The target is a DinB-like domain-containing protein from Sphingobacteriaceae.

Target sequence: MSIKSDKQTLLQSLKFYEEFLKTVNEDVFLTTPPIDGWAYSEVYSHILGANLMSFIALEKCLNKTAEIKTKKPDWRVRLILFLGRFPPGKLKVPDSVADLVKKITKEEASNQLIRIRKKIEELNINFKNFDANYKMKHPRLGYLDAKNWLRFMVIHTRHHEKQIKRIAESFD

Starting binder sequence: DEFEIEFDAEDEAELIKIFKRLLKQLKNAKDPAERRRILRQLIAVGIQLFKMGSDNDEVDEAFDEFLDLAKQ

Co-folded model of the target and the binder:
Amino acid sequence: MSIKSDKQTLLQSLKFYEEFLKTVNEDVFLTTPPIDGWAYSEVYSHILGANLMSFIALEKCLNKTAEIKTKKPDWRVRLILFLGRFPPGKLKVPDSVADLVKKITKEEASNQLIRIRKKIEELNINFKNFDANYKMKHPRLGYLDAKNWLRFMVIHTRHHEKQIKRIAESFD
Amino acid sequence: DEFEIEFDAEDEAELIKIFKRLLKQLKNAKDPAERRRILRQLIAVGIQLFKMGSDNDEVDEAFDEFLDLAKQ
Repeated sequence: MSIKSDKQTLLQSLKFYEEFLKTVNEDVFLTTPPIDGWAYSEVYSHILGANLMSFIALEKCLNKTAEIKTKKPDWRVRLILFLGRFPPGKLKVPDSVADLVKKITKEEASNQLIRIRKKIEELNINFKNFDANYKMKHPRLGYLDAKNWLRFMVIHTRHHEKQIKRIAESFD
Repeated sequence: DEFEIEFDAEDEAELIKIFKRLLKQLKNAKDPAERRRILRQLIAVGIQLFKMGSDNDEVDEAFDEFLDLAKQ
């Protein structure tokens, strides 16, 4: 998959969240679902926070204000990036700090979706100054270059679409 | 999921041997359909190794070779 393809897929995935948000009233958006776990609001908070942090990491790699790491990512990470999705099972390395996920309003979610969409739309797909040696650390995946960060944003954002769909099914 | 192929292997070492054997087959395969079949098998072994939580430098090296061949 290319940088252009990843940008387009990410924008399409963000559009899914924008359109879905219109279909749910504020009450349901904030309600813990029958299947337990995160409400829609918390899923949105998580993906939006993750995308903002990931975009900052991507920019630091491109601006060469990131760390220099010449080692390739772990083979398990490279499998994830190659597949374009999380395989079944879990990484056995300890997670870093648990996500601080809180409920946000539909207005907050909408505003953040617009903000991140504009950042992705304005992203220059040429990656003119790309150097794979400039990396930023991901808490679970280790050091990733700018192309890896964009690919991860796609993988992670698409992954949670399934969670949104499962929550929706639980309310039926 | 199209990666439902499972290999009957008892441990990590056996799966690594299977992975390396499939890499040799991929190097020699010219037919696009045969190459796609071998690639699917390599992915399935990789996922099995992933599920095991494999943390082995030998897997890391073999996976490098896999990625190089998959680009062809």

All structures and changes in binding described here are predictions, not measurements.

The first design, carrying F50I, F63M and F66W, is predicted to engage the target far less strongly than the starting binder, which remains the template. In the template, F50 lies against the target's R76, L79, I80, P87 and L91, while F63 and F66 on helix 3 cover W75, R78, L79 and F82. The variant has no reliable pose, so the loss cannot be traced to one change.

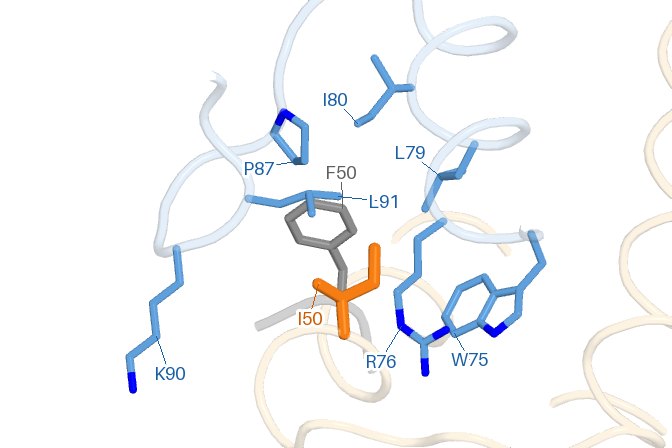
F50I near target R76, L79, I80, P87 and L91, with the old side chain gray, the new one orange and target residues blue. Dashes in these pictures mark polar contacts in a single prediction; the text counts only contacts that most of the models share.

The F50D variant is a weaker predicted binder than the template. Aspartate forms a salt bridge with the target's R76 but gives up L79, I80 and P87. The ion pair apparently cannot repay the nonpolar surface left uncovered.

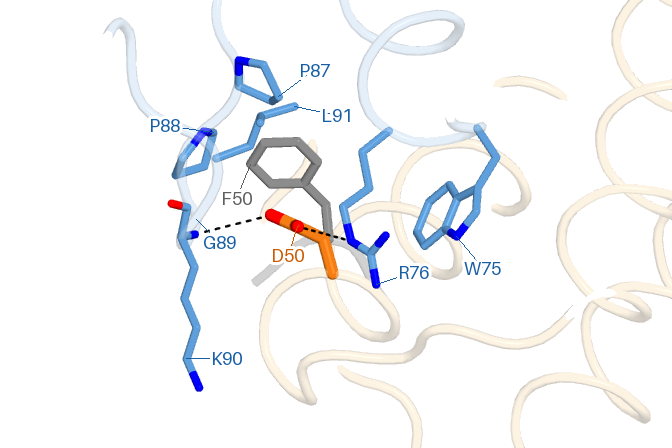
F50D near target R76, P87 and L91.

For predicted binding, G53D is beneficial, and this design becomes the template. The loop glycine hardly reaches the target's R76 and K92, whereas aspartate forms salt bridges with both. Backbone hydrogen bonds to R76 also appear from D53 and its neighbour S54. Here the charge probably helps because it displaces no hydrophobic contact.

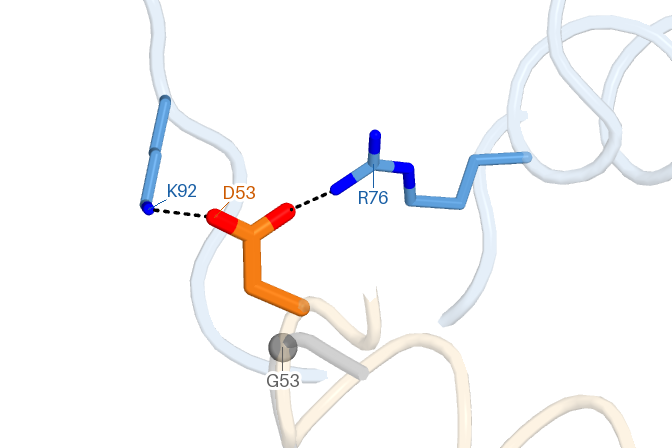
G53D near target R76 and K92.

Introducing I47M, K51Q and D53E gives much looser predicted binding. Position 47 shifts from the target's L83 to P87, and Q51 gains a hydrogen bond to the P88 backbone. E53, however, loses both salt bridges and the backbone hydrogen bond, a plausible but unisolated cause.

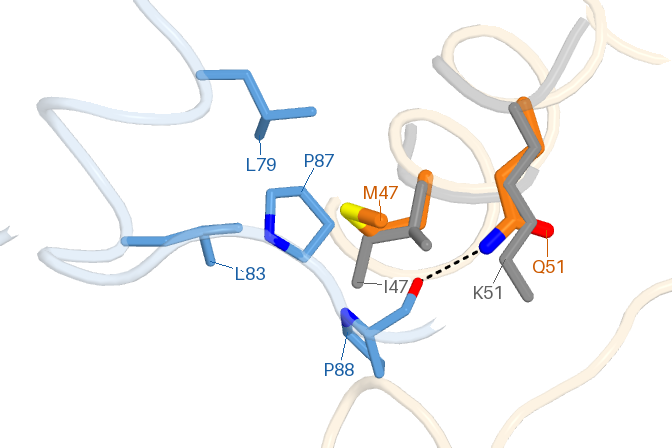
I47M and K51Q near target L83, P87 and P88.

With S54L and V59K, the binder is expected to hold the target far less strongly than the template does, and no convincing pose emerges. In the template, S54 makes backbone hydrogen bonds with the target's W75 and R76, and V59 rests on W75. Either change could disturb the fit around that tryptophan.

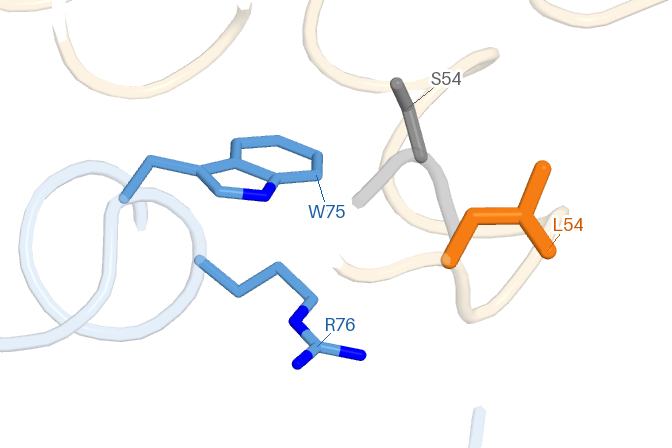
S54L near target W75 and R76.

The K51Q and L67E variant is much the same as the template in predicted binding, and is not carried forward. Q51 again bonds to the backbone of the target's P88, while position 67 trades its contact with F82 for a salt bridge to R78. The gains and the loss may cancel.

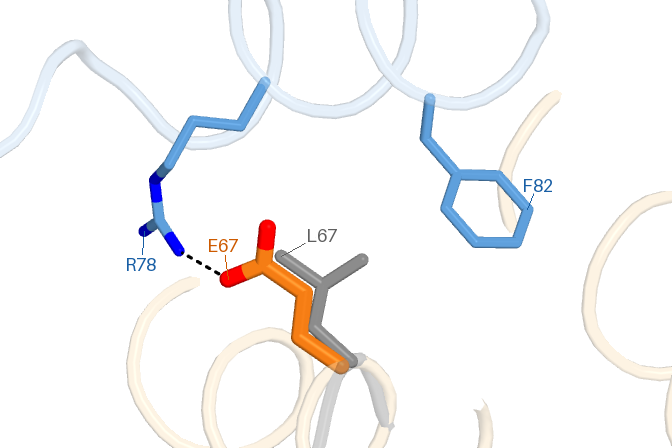
L67E near target R78 and F82.

Together, I47D, F50L and F66R are strongly detrimental to computed binding, leaving no dependable model of the complex. Charges replace the side chains that covered the target's L83 and F82, and position 50 loses its ring. Each could weaken the hydrophobic interface.

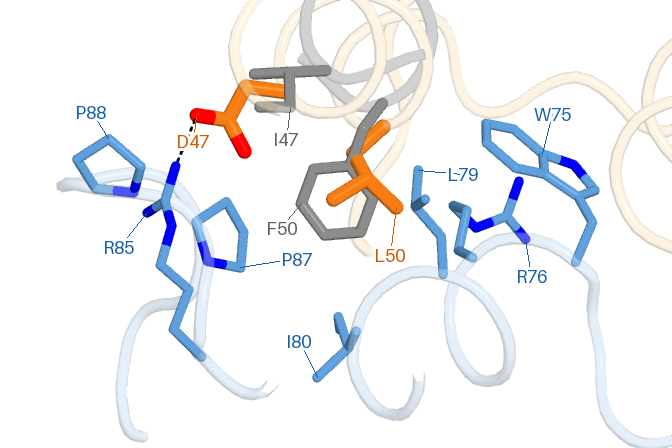
F50L and I47D near target L79, I80, P87 and P88.

If we introduce G46A and F50Y, predicted binding tightens, and both changes enter the template. Alanine rests on the target's L79, which glycine only grazed, and generally stabilizes a helix better. Tyrosine keeps all five of the phenylalanine's partners. The added methyl group is an attractive explanation, although the two changes are not separated.

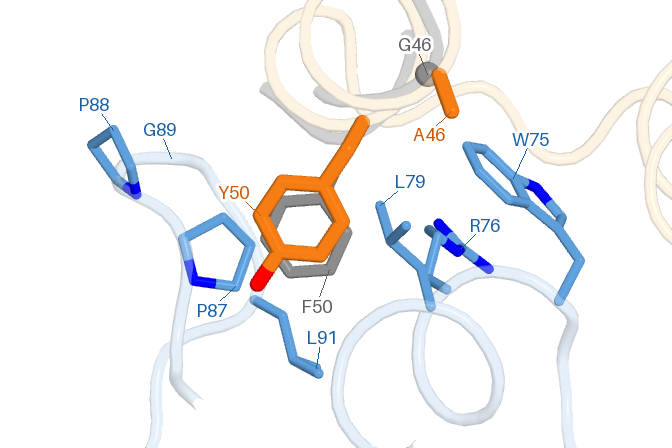
F50Y and G46A near target R76, L79, P87 and L91.

The F63Y and D64S variant is modelled as engaging the target less strongly than the template. Y63 still meets the target's W75, R78 and L79, but S64 replaces salt bridges to K72 and R78 with a hydrogen bond to R78. The missing charge may be responsible, though the new hydroxyl at 63 could also contribute.

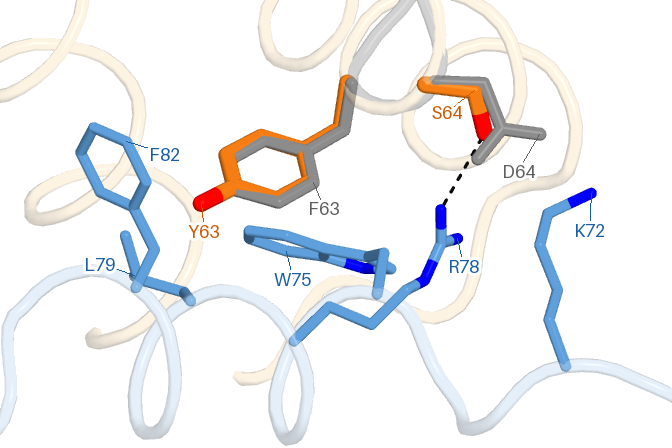
F63Y and D64S near target K72, W75, R78 and L79.

The design with A46Y and D53E is a far weaker predicted binder. Y46 reaches the target's W75 as well as L79, yet the binder's S54 loses its hydrogen bond to W75 and L67 leaves R78, which suggests crowding. E53 once more fails to keep the salt bridge with R76, so the length of this side chain seems to matter as well as its charge.

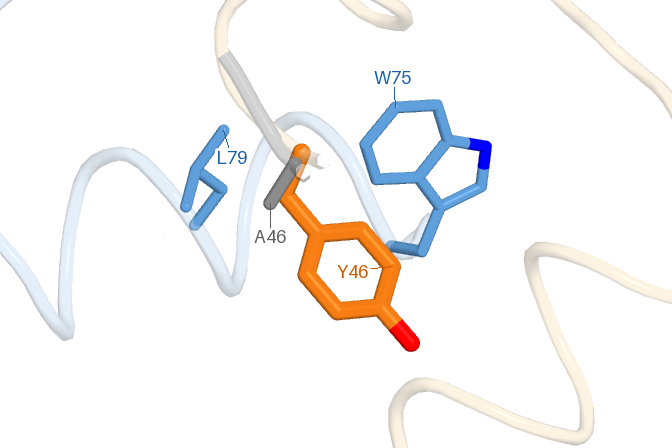
A46Y near target W75 and L79.

The combination of F3Y, K51N and D55E benefits predicted binding and becomes the template. Position 3 moves from the target's R85 to L83. Where lysine simply leaned on P88, N51 hydrogen-bonds to the backbone of P88 and K90 and touches G89; a small amide suits such exposed loop backbone. E55 forms a salt bridge with R76, which D55 scarcely reached in the previous template. Any of the three may contribute.

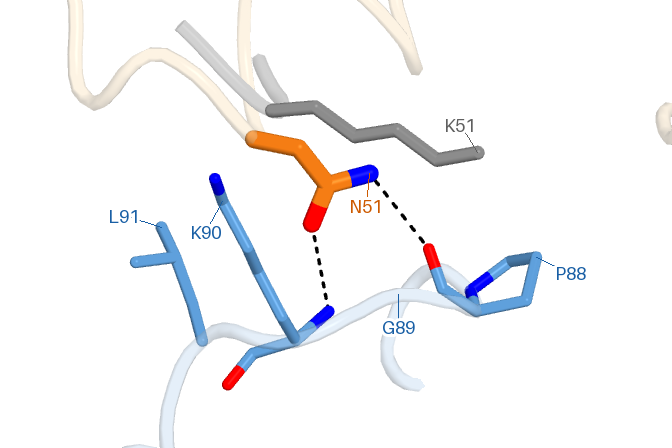
K51N near target P88, G89 and K90.

With D1E, Y3V and D64L, we see much looser binding in the prediction. E1 loses the salt bridge to the target's R85, V3 makes no lasting contact, and L64 touches K72 but cannot pair with it or with R78. These losses probably add up.

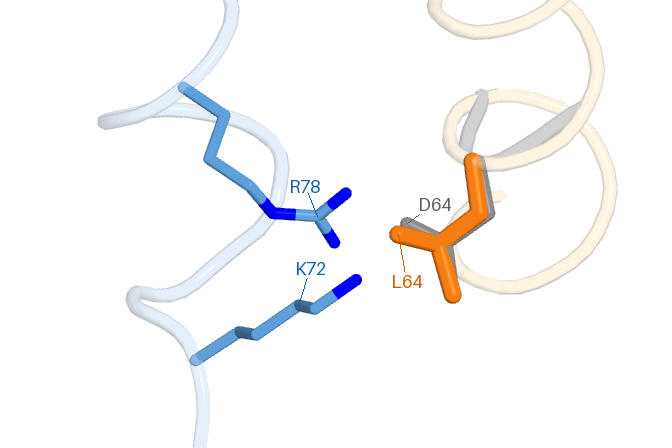
D64L near target K72 and R78.

The L49K, D53I and D64E variant is predicted to engage the target far less strongly than the template, and its placement is uncertain. It puts a charge where leucine met the target's W75 and removes an acidic partner of R76. D64E preserves its charge, but its own effect cannot be read from this design.

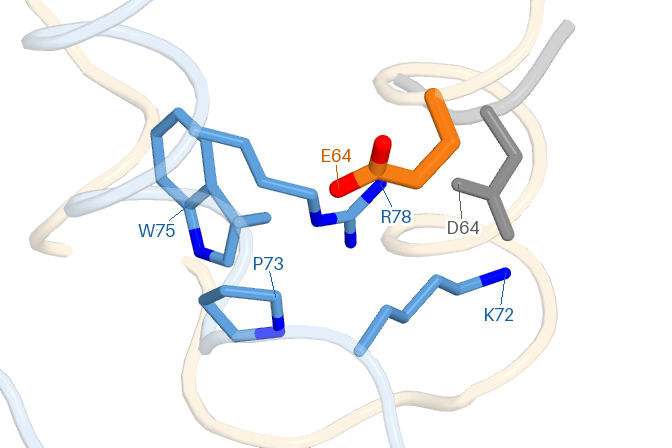
D64E near target K72, W75 and R78, with the variant laid onto the template's pose.

The F63T variant is a much weaker binder in the model. Phenylalanine spans the target's W75, R78 and L79, whereas threonine reaches only W75, and the binder's L49 also loses hold of that residue. A large ring appears necessary to fill this space, and the short, β-branched threonine is also a poor helix former.

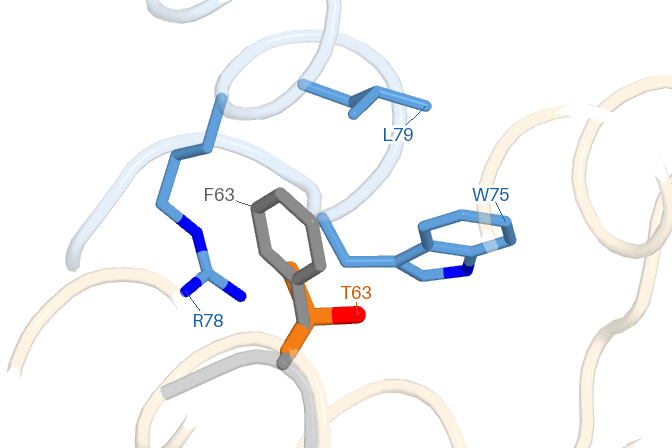
F63T near target W75, R78 and L79.

As far as predicted binding goes, L49S is detrimental. Leucine on helix 2 presses against the target's W75, which serine barely reaches. The binder's Y50 picks up a contact with W75, but this seemingly does not replace the lost nonpolar cover.

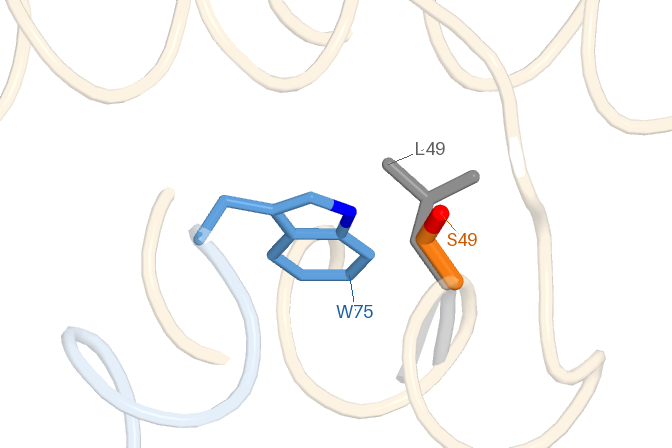
L49S near target W75.

Introducing V59K alone loosens computed binding greatly. Lysine still touches the target's W75, but the binder's S54 loses its backbone hydrogen bond to that residue. A long, positive side chain probably fits poorly by the tryptophan on this already basic surface. This change could by itself account for the earlier result with S54L and V59K.

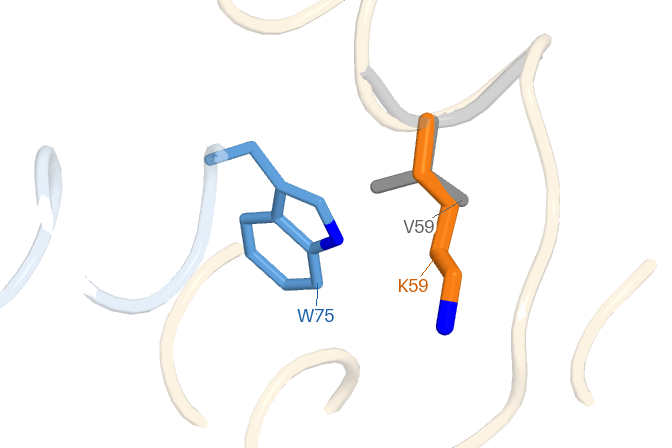
V59K near target W75.

With L49H, D60E and F66W, the binder is expected to engage the target far less strongly. All three positions keep their partners on the target: W75 for H49, W75 and R78 for E60, and F82 for W66. Elsewhere, the binder's Y3, I43 and L67 lose contacts with L83, F82 and R78, respectively, while N51 and D53 gain hydrogen bonds. The contacts do not clearly explain so large a drop.

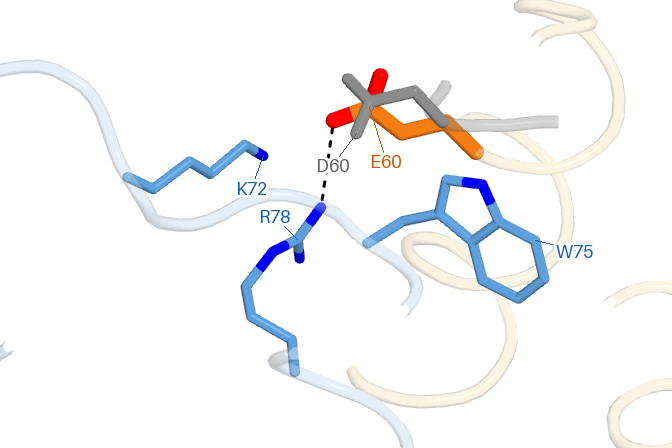
D60E near target K72, W75 and R78.

The Y50M variant is a weaker predicted binder than the template. Methionine gains the target's W75 but loses I80, and the binder's neighbouring I47 and N51 lose contacts with P88. A rigid ring may organize this region better than a flexible chain can.

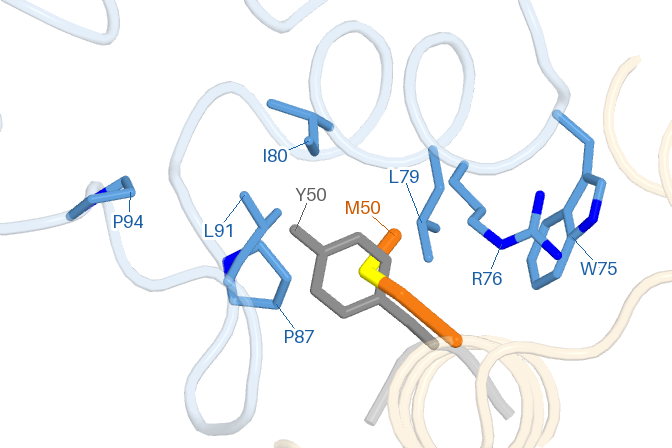
Y50M near target W75, R76, L79, I80, P87 and L91.

The best design overall carries F3Y, G46A, F50Y, K51N, G53D and D55E. It has a confidently modelled interface and is predicted to bind far better than the starting binder.

Final binder sequence: DEYEIEFDAEDEAELIKIFKRLLKQLKNAKDPAERRRILRQLIAVAIQLYNMDSENDEVDEAFDEFLDLAKQ

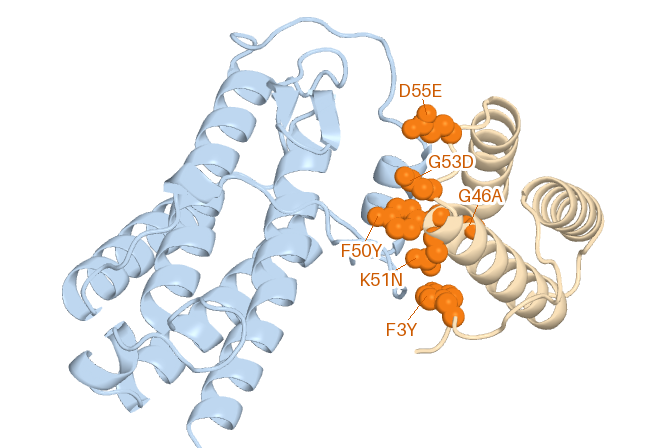
The final complex, with the target pale blue, the binder pale orange and side chains that differ from the start as orange spheres.

The predictions favor a binder that covers the target's hydrophobic stretch from W75 to L83 and pairs acids with the basic residues around it. Aromatic rings at binder positions 50 and 63 carry the centre, the first lying against R76, L79, I80, P87 and L91 and the second against W75, R78 and L79. Nonpolar L49 and V59 flank W75, a small alanine at 46 meets L79, and I43, I47 and F66 cover F82 and L83.

Around this core, aspartate at 53 is favored for pairing with the target's R76. With less certainty, since they are only changed in combination, the predictions also favor glutamate at 55, aspartates at 60 and 64 for R78 and K72, and asparagine at 51 for the backbone of P88 and K90. They disfavor losing either central ring, serine at 49 and lysine at 59, and probably also bulk at 46 and glutamate at 53. A new salt bridge appears most useful when it costs no hydrophobic packing.